A minibinder against a serine kinase from Alphaproteobacteria

The target is a serine kinase from Alphaproteobacteria, or possibly one domain of it: MSHPDDTAPADGELRRTATITNQRGLHARASAKFVKLVATFDAEISVRRGESVVSGESIMGLMMLAAGPGTTVELRAMGVQADAAMAALLDLINRKFDEE

The starting binder has this sequence: PRRPGYLRVPMAELQNPAALRQRVRNGEGAPRARQLLGLDGLVARAREIHERSVDRMVASPSSEEALAIYRRMEREMAALGVELVTEEELAQ

Backbone model:
Amino acid sequence: MSHPDDTAPADGELRRTATITNQRGLHARASAKFVKLVATFDAEISVRRGESVVSGESIMGLMMLAAGPGTTVELRAMGVQADAAMAALLDLINRKFDEE
Amino acid sequence: PRRPGYLRVPMAELQNPAALRQRVRNGEGAPRARQLLGLDGLVARAREIHERSVDRMVASPSSEEALAIYRRMEREMAALGVELVTEEELAQ
Repeated sequence: MSHPDDTAPADGELRRTATITNQRGLHARASAKFVKLVATFDAEISVRRGESVVSGESIMGLMMLAAGPGTTVELRAMGVQADAAMAALLDLINRKFDEE
Repeated sequence: PRRPGYLRVPMAELQNPAALRQRVRNGEGAPRARQLLGLDGLVARAREIHERSVDRMVASPSSEEALAIYRRMEREMAALGVELVTEEELAQ
């Protein structure tokens, strides 16, 4: 990460790096899977690529990151279920969104 | 720029509409569907459309079909007078 610490995590916010490895990346269907999973947790989720940060609830926002295969993103999670949400989202990404 | 007569809603406000209610109280326009449904009815309808569309996108056979479903969702929201926006777009 190359950002100054003025973007440091808020208290209680988890941040984890993940690499997108499915062939289509964060395309429409993968973004929908991400959003559907986020909706099952009481947690605020966002995703950063470079200088762009988008809500994990926004299909259009996720698609606009243009995170293709090999792209590294930063997942951010806050709230009462932040740990569970982070684990589930990392698992979804590690399973390549259940696609190639 | 805003589309006249549309209520610009980020997903967070569909899930927790307090800020949306305040913007509507301050005169931000609402469509004829709000007049018939009330604001709470409009929000419930928009959430239903979004949830159904997400389920259909996940179940779709391809990303191209999923994108077509997303575009159809946008048209259904527009029929309510709702424009889904990102947080960044709302701030502009």

Every structure and outcome described here comes from computation, and none has been measured in an experiment.

The first candidate carries Q15->Y, S60->V, E64->Y and A66->I. If these are introduced into the binder, binding is predicted to weaken greatly relative to the starting design, which serves as the reference. In that design, binder S60 makes a backbone hydrogen bond to target R29, binder E64 forms a salt bridge with target R24, and binder A66 rests against target A28 and R29. The candidate has no reliable placement on the target. Crowding near R29 and loss of the charge pair are plausible causes, but they cannot be separated.

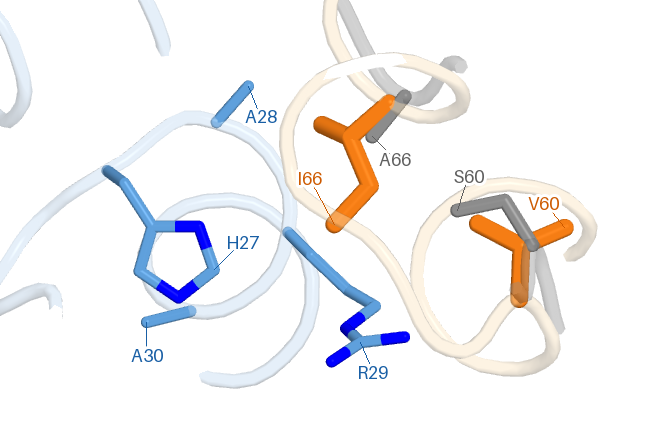
A66->I and S60->V laid onto the reference pose near target H27, A28, R29 and A30, with old side chains in gray, new ones in orange and target residues in blue. In every panel, a dashed line is a polar contact in that particular model; a bond that most other predictions lack is treated as absent in the text.

The N26->T variant's predicted affinity increases greatly. Position 26, in the binder's second helix, has no lasting contact with the target as either asparagine or threonine. The interface nevertheless shifts: binder M11 moves from target E57 to I59 and M60, and binder A12 settles against E57, while binder V54 and L67 lose contact with target A32 and M63, respectively. Nonpolar neighbors should suit a methionine better than a carboxylate does, which may account for the gain, although the contacts do not show how T26 brings it about. This candidate becomes the reference.

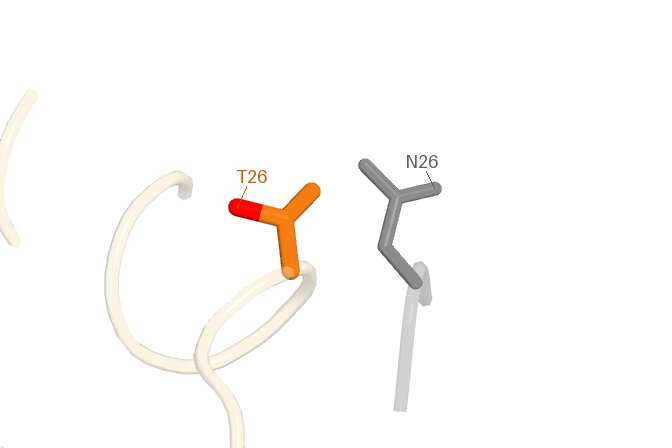
N26->T with the earlier binder laid onto the new pose and no target residue near enough to draw.

When S63->A is modeled, the complex is essentially unaffected. Binder S63, at the start of helix 5, lies against target H27 and hydrogen bonds to it. Alanine gives up that bond but touches both H27 and target R24, so the hydroxyl appears dispensable. The reference keeps serine.

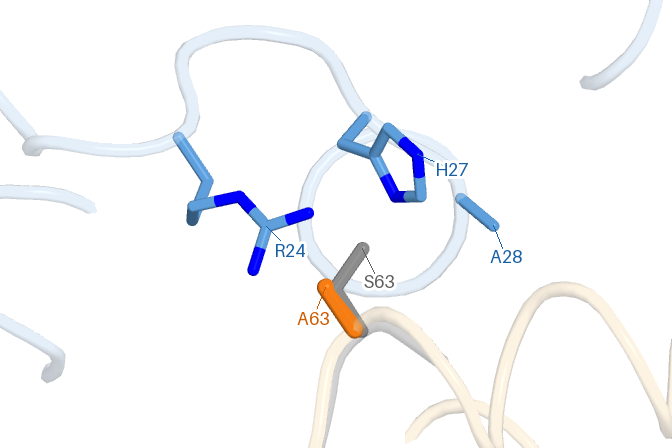
S63->A beside target R24, H27 and A28.

If Q22->E, L36->R, R56->E and Y70->F are introduced together, binding is expected to improve. Only binder position 70, in helix 5, is in steady contact with the target. Tyrosine there lies against target I59 and M63, and phenylalanine also reaches M60, a nonpolar setting compatible with a ring that has no hydroxyl. The other substitutions place charges on helices 2, 3 and 4. No single change can be credited, and all four join T26 in the new reference.

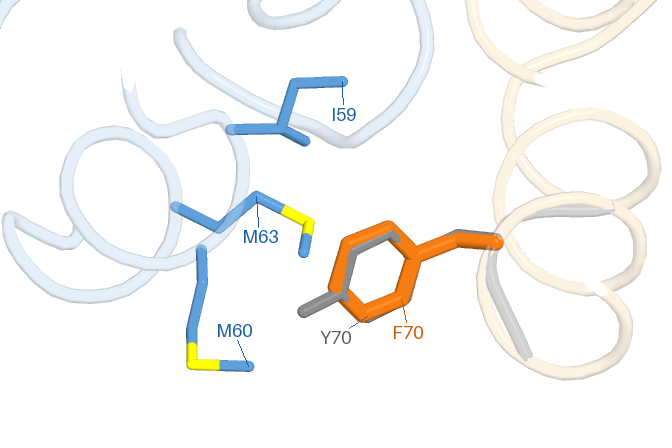
Y70->F beside target I59, M60 and M63.

The S63->Q variant's computed affinity is maintained. The longer side chain loses the hydrogen bond to target H27, but lies along target R24, H27 and R29 and hydrogen bonds to target E99 and the backbone of A28 and R29. These added contacts bring no clear benefit, perhaps because a flexible amide must shed water and lose freedom to make them. The substitution is not kept.

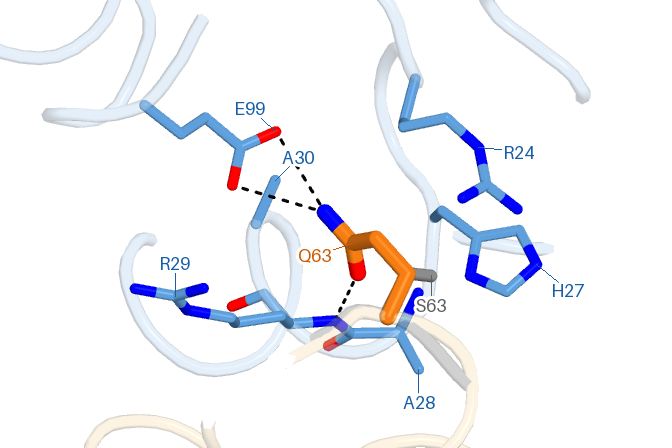
S63->Q among target R24, H27, A28, R29, A30 and E99.

When A12->Y, L67->I, E74->F and E89->Y are modeled, the complex is destabilized. In helix 1, binder Y12 adds target S55 to its contact with E57, and binder Q15 gains a hydrogen bond to E57. In helix 5, F74 meets target M60 more fully than the glutamate does, but I67 only grazes target A28, where leucine sits closely. Y89, in helix 6, loses a marginal contact with M60. The looser fit at 67 or the removal of two acidic groups may outweigh the new contacts. The reference stands.

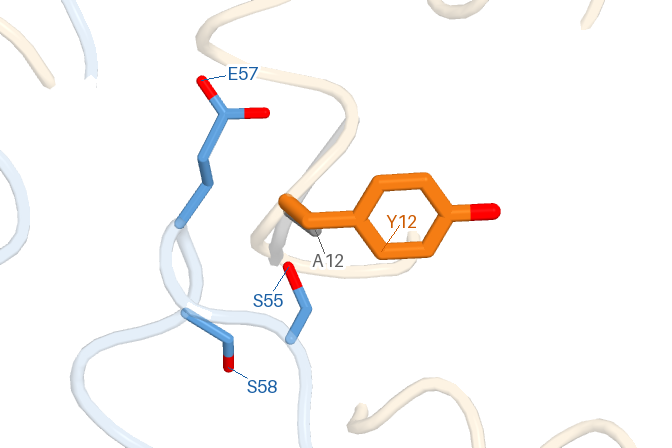
A12->Y beside target S55, E57 and S58.

If the binder receives M11->P, Q15->R, D55->A and S62->D, binding is predicted to weaken sharply. In the reference, binder M11 covers target S58, I59 and M60, and binder D55, in helix 4, forms a salt bridge with target K36; positions 15 and 62 are peripheral. No dependable bound arrangement emerges, and the candidate is set aside. Proline removes the long nonpolar side chain and may distort helix 1, while alanine cannot pair with a lysine, so either could contribute.

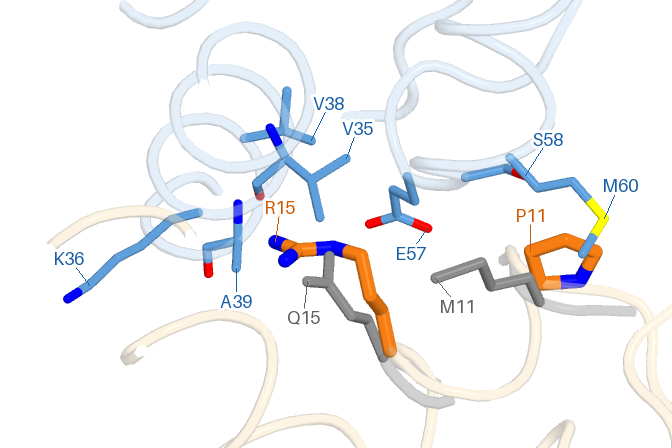
M11->P and Q15->R laid onto the reference pose near target V35, K36, A39, E57, S58 and M60.

The S63->D variant's predicted affinity stays about level. Aspartate preserves the contact and hydrogen bond with target H27, adds a salt bridge to target R24, and hydrogen bonds to the target backbone at A28 and R29. An acid suits this basic neighborhood, but the cost of stripping water from it may cancel the benefit. Serine is retained.

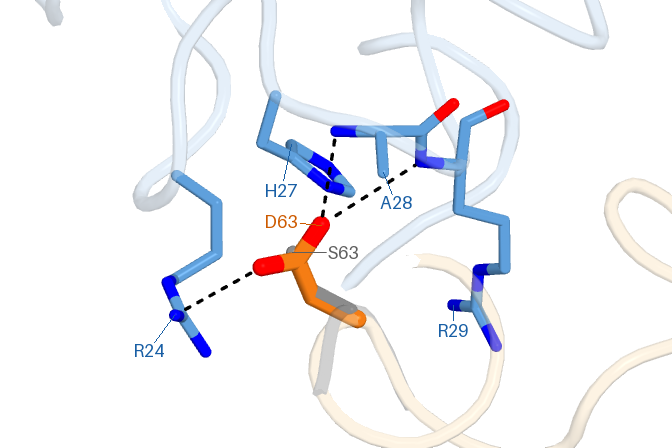
S63->D beside target R24, H27, A28 and R29.

When E64->D is modeled, the stability of the complex hardly changes. The shorter acid in helix 5 still forms the salt bridge with target R24, and binder S63 now touches that arginine too. The pairing seems to accommodate either length, and the reference keeps glutamate.

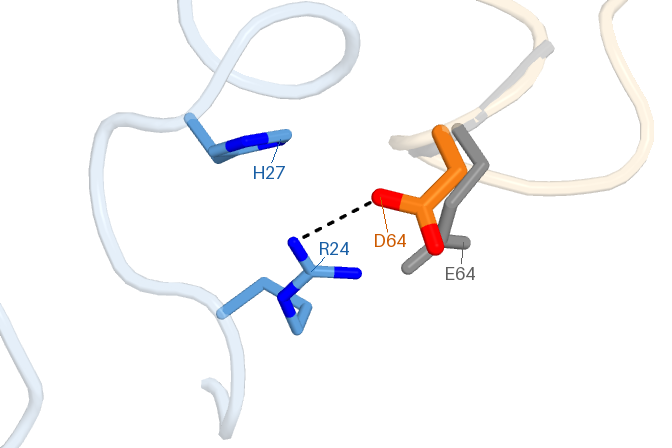
E64->D beside target R24 and H27.

If S60->W is introduced, binding is expected to weaken greatly. Binder S60 lies in the loop between helices 4 and 5, where it makes the backbone hydrogen bond to target R29. With tryptophan, the binder cannot be placed with confidence. A backbone bond needs no particular side chain in principle, so the likely difficulty is that a larger, less polar residue suits neither the space nor the shape of this loop. S60 stays.

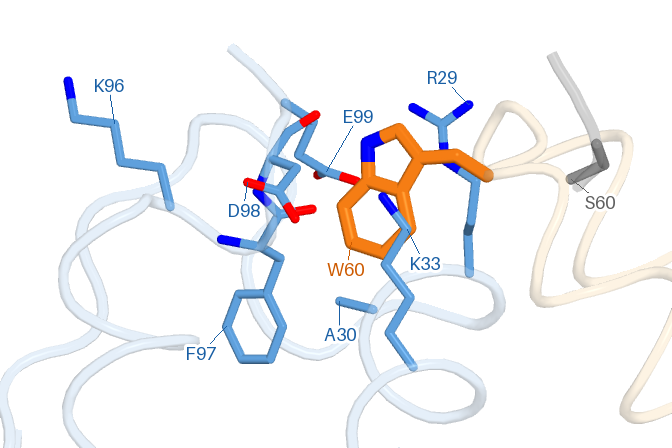
S60->W laid onto the reference pose near target R29, A30, K33 and K96 through E99.

The F70->L variant's modeled affinity is maintained. Binder F70 spans target I59, M60 and M63, whereas leucine keeps only M63. An aromatic ring therefore seems unnecessary here, but with no clear gain the reference is unchanged.

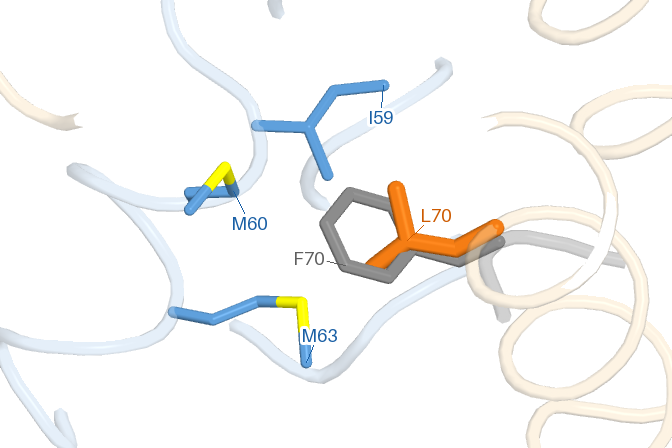
F70->L beside target I59, M60 and M63.

When V58->L, S60->M, L67->M and E89->Q are modeled, the complex is strongly destabilized. The contacts do not explain this. Binder L58, in helix 4, meets target A32, K33 and K36 as valine does, and binder M60 keeps the backbone bond to target R29. Binder M67 adds target M63 to its contact with A28, and position 89 remains marginal. Another replacement of S60 by a larger residue invites suspicion, but its effect is not isolated here. None of these changes is kept.

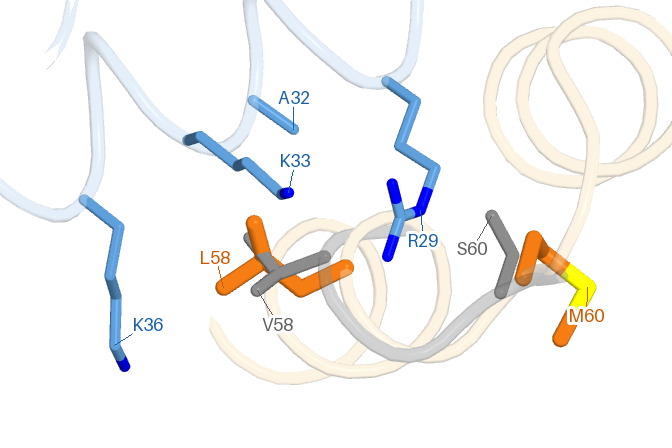
V58->L and S60->M beside target R29, A32, K33 and K36.

If F70->Y restores the original tyrosine, binding is predicted to stay about the same. The ring retains target I59 and M63 and loses M60. This reversal suggests that the earlier gain from four simultaneous substitutions does not rest on phenylalanine alone. The reference keeps F70.

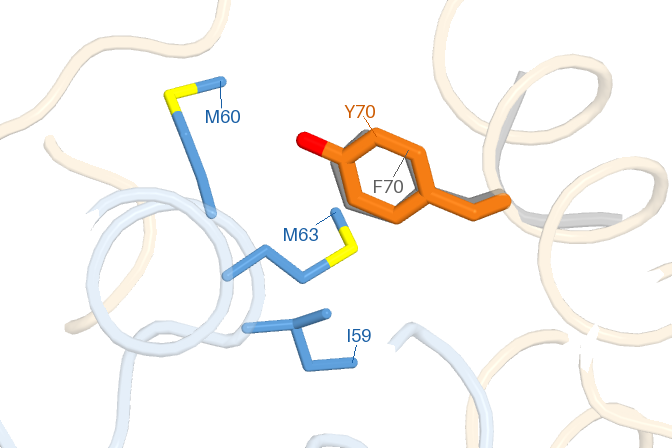
F70->Y beside target I59, M60 and M63.

For the variant combining M11->L, Q15->I, A66->G and F70->Y, predicted affinity decreases greatly. Binder L11 keeps target S58 but loses I59 and M60, and binder G66 only brushes target A28, where alanine fits against both A28 and R29. Binder I15 makes closer contact with target A39 and E57, and Y70 holds target I59 and M60 without M63. Elsewhere, binder V58 and L67 part from target K36 and A28, respectively, and binder P61 loses its backbone hydrogen bond to R29. Reduced reach at 11 and a missing methyl at 66 may together loosen the interface. The candidate is dropped.

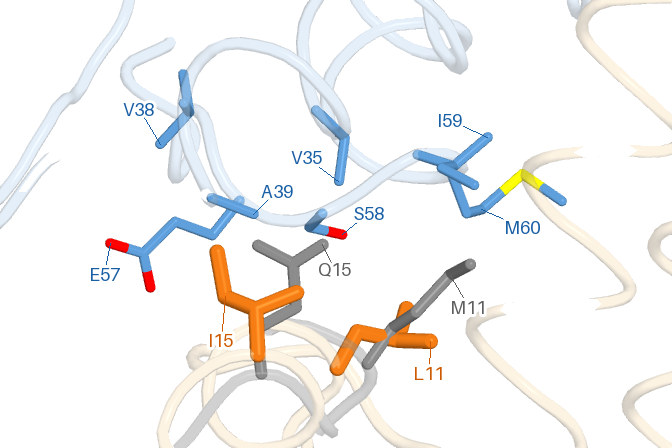
M11->L and Q15->I near target V35, A39, E57, S58, I59 and M60.

When A12->Q, V54->A, S63->G and E89->K are modeled, the complex is severely destabilized, with no trustworthy pose to inspect. In the reference, binder A12 touches target E57, binder V54 in helix 4 leans on target K36, and binder S63 engages target H27. Trimming the valine could remove useful packing, and glycine could make the start of helix 5 too flexible, but the cause is unresolved. The reference is retained.

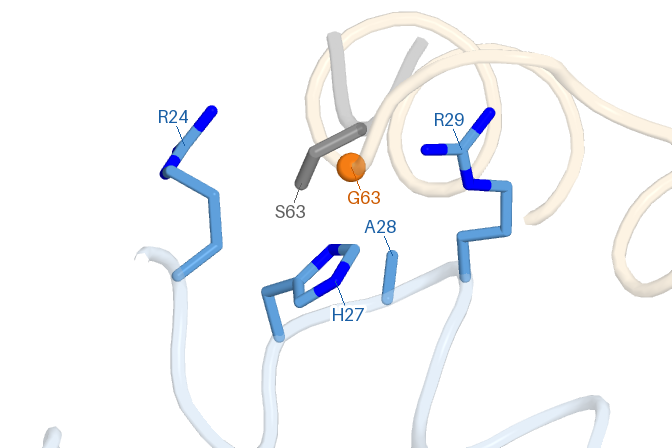
S63->G laid onto the reference pose near target R24, H27, A28 and R29.

If A12->G is introduced, binding is expected to remain much the same. Close contact with target E57 gives way to glancing contacts with target S55, E57 and S58. The methyl group apparently contributes little, although alanine stays in the reference.

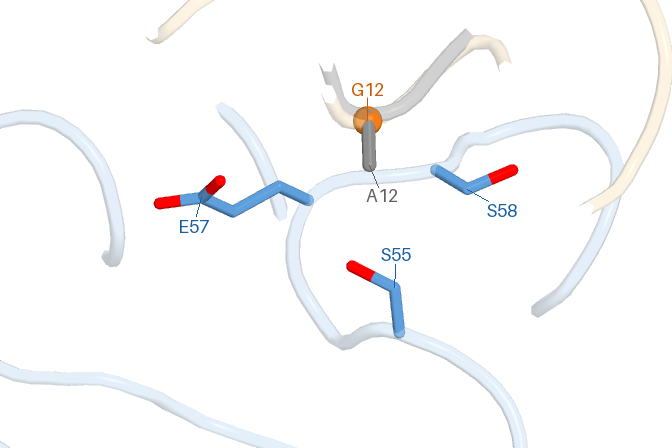
A12->G beside target S55, E57 and S58.

The A66->T variant's computed affinity decreases greatly. Threonine still sits against target A28 and R29, but its neighbors rearrange. Binder P61 loses its backbone bond to R29, binder E64 loses its salt bridge with target R24, and binder S63 trades its packing against target H27 for contact and a hydrogen bond with R24. The branched side chain probably acts as a wedge in a space fitted to a methyl group, and it is not adopted.

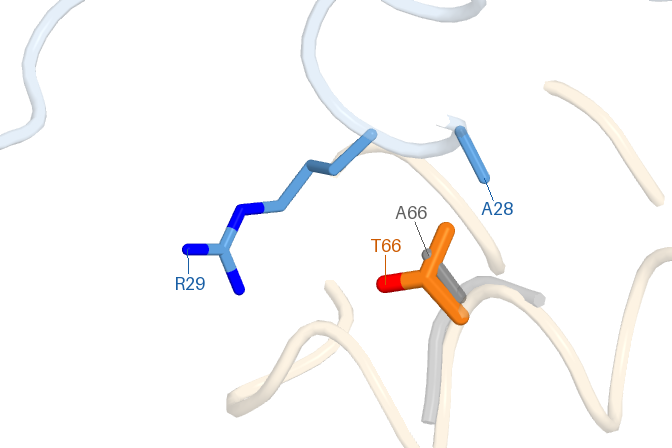
A66->T beside target A28 and R29.

The best design overall carries Q22->E, N26->T, L36->R, R56->E and Y70->F. It is predicted to bind far better than the starting design, and its interface is modeled with confidence.

Its sequence is: PRRPGYLRVPMAELQNPAALRERVRTGEGAPRARQRLGLDGLVARAREIHERSVDEMVASPSSEEALAIFRRMEREMAALGVELVTEEELAQ

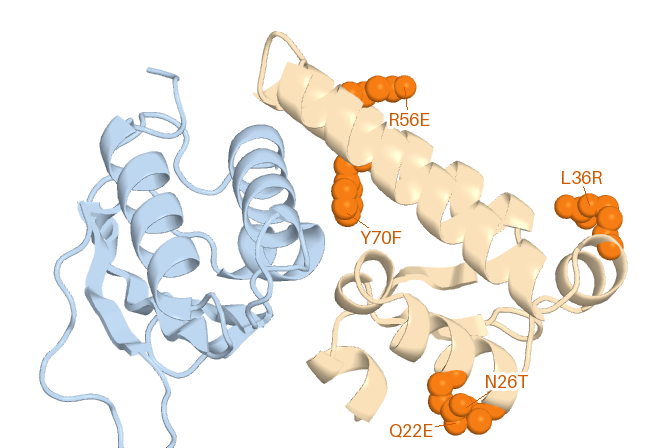
The final complex, with the target in pale blue, the binder in pale orange and side chains that differ from the start as orange spheres.

The predictions favor a binder that fits closely around target A28 and R29. The clearest preferences are for serine at binder position 60, in a loop whose backbone bonds to R29, and alanine at 66. They also favor nonpolar cover for target I59, M60 and M63, supplied by binder M11, M57 and position 70, where phenylalanine, tyrosine and leucine perform similarly; binder T86 also rests on target M60. The favored design packs binder V54 and V58 against target K36 and binder L67 against target A28, and pairs acids at 55 and 64 with target K36 and R24, although the need for each is not established separately. Threonine at 26 is strongly favored despite lying outside the interface.

Binder position 63 accepts serine, alanine, glutamine or aspartate, position 64 either acid, and position 12 alanine or glycine. The predictions count most clearly against bulk at 60 and branching at 66. On the weaker evidence of combined substitutions, they also discourage replacing M11 or placing glycine at 63 or 66.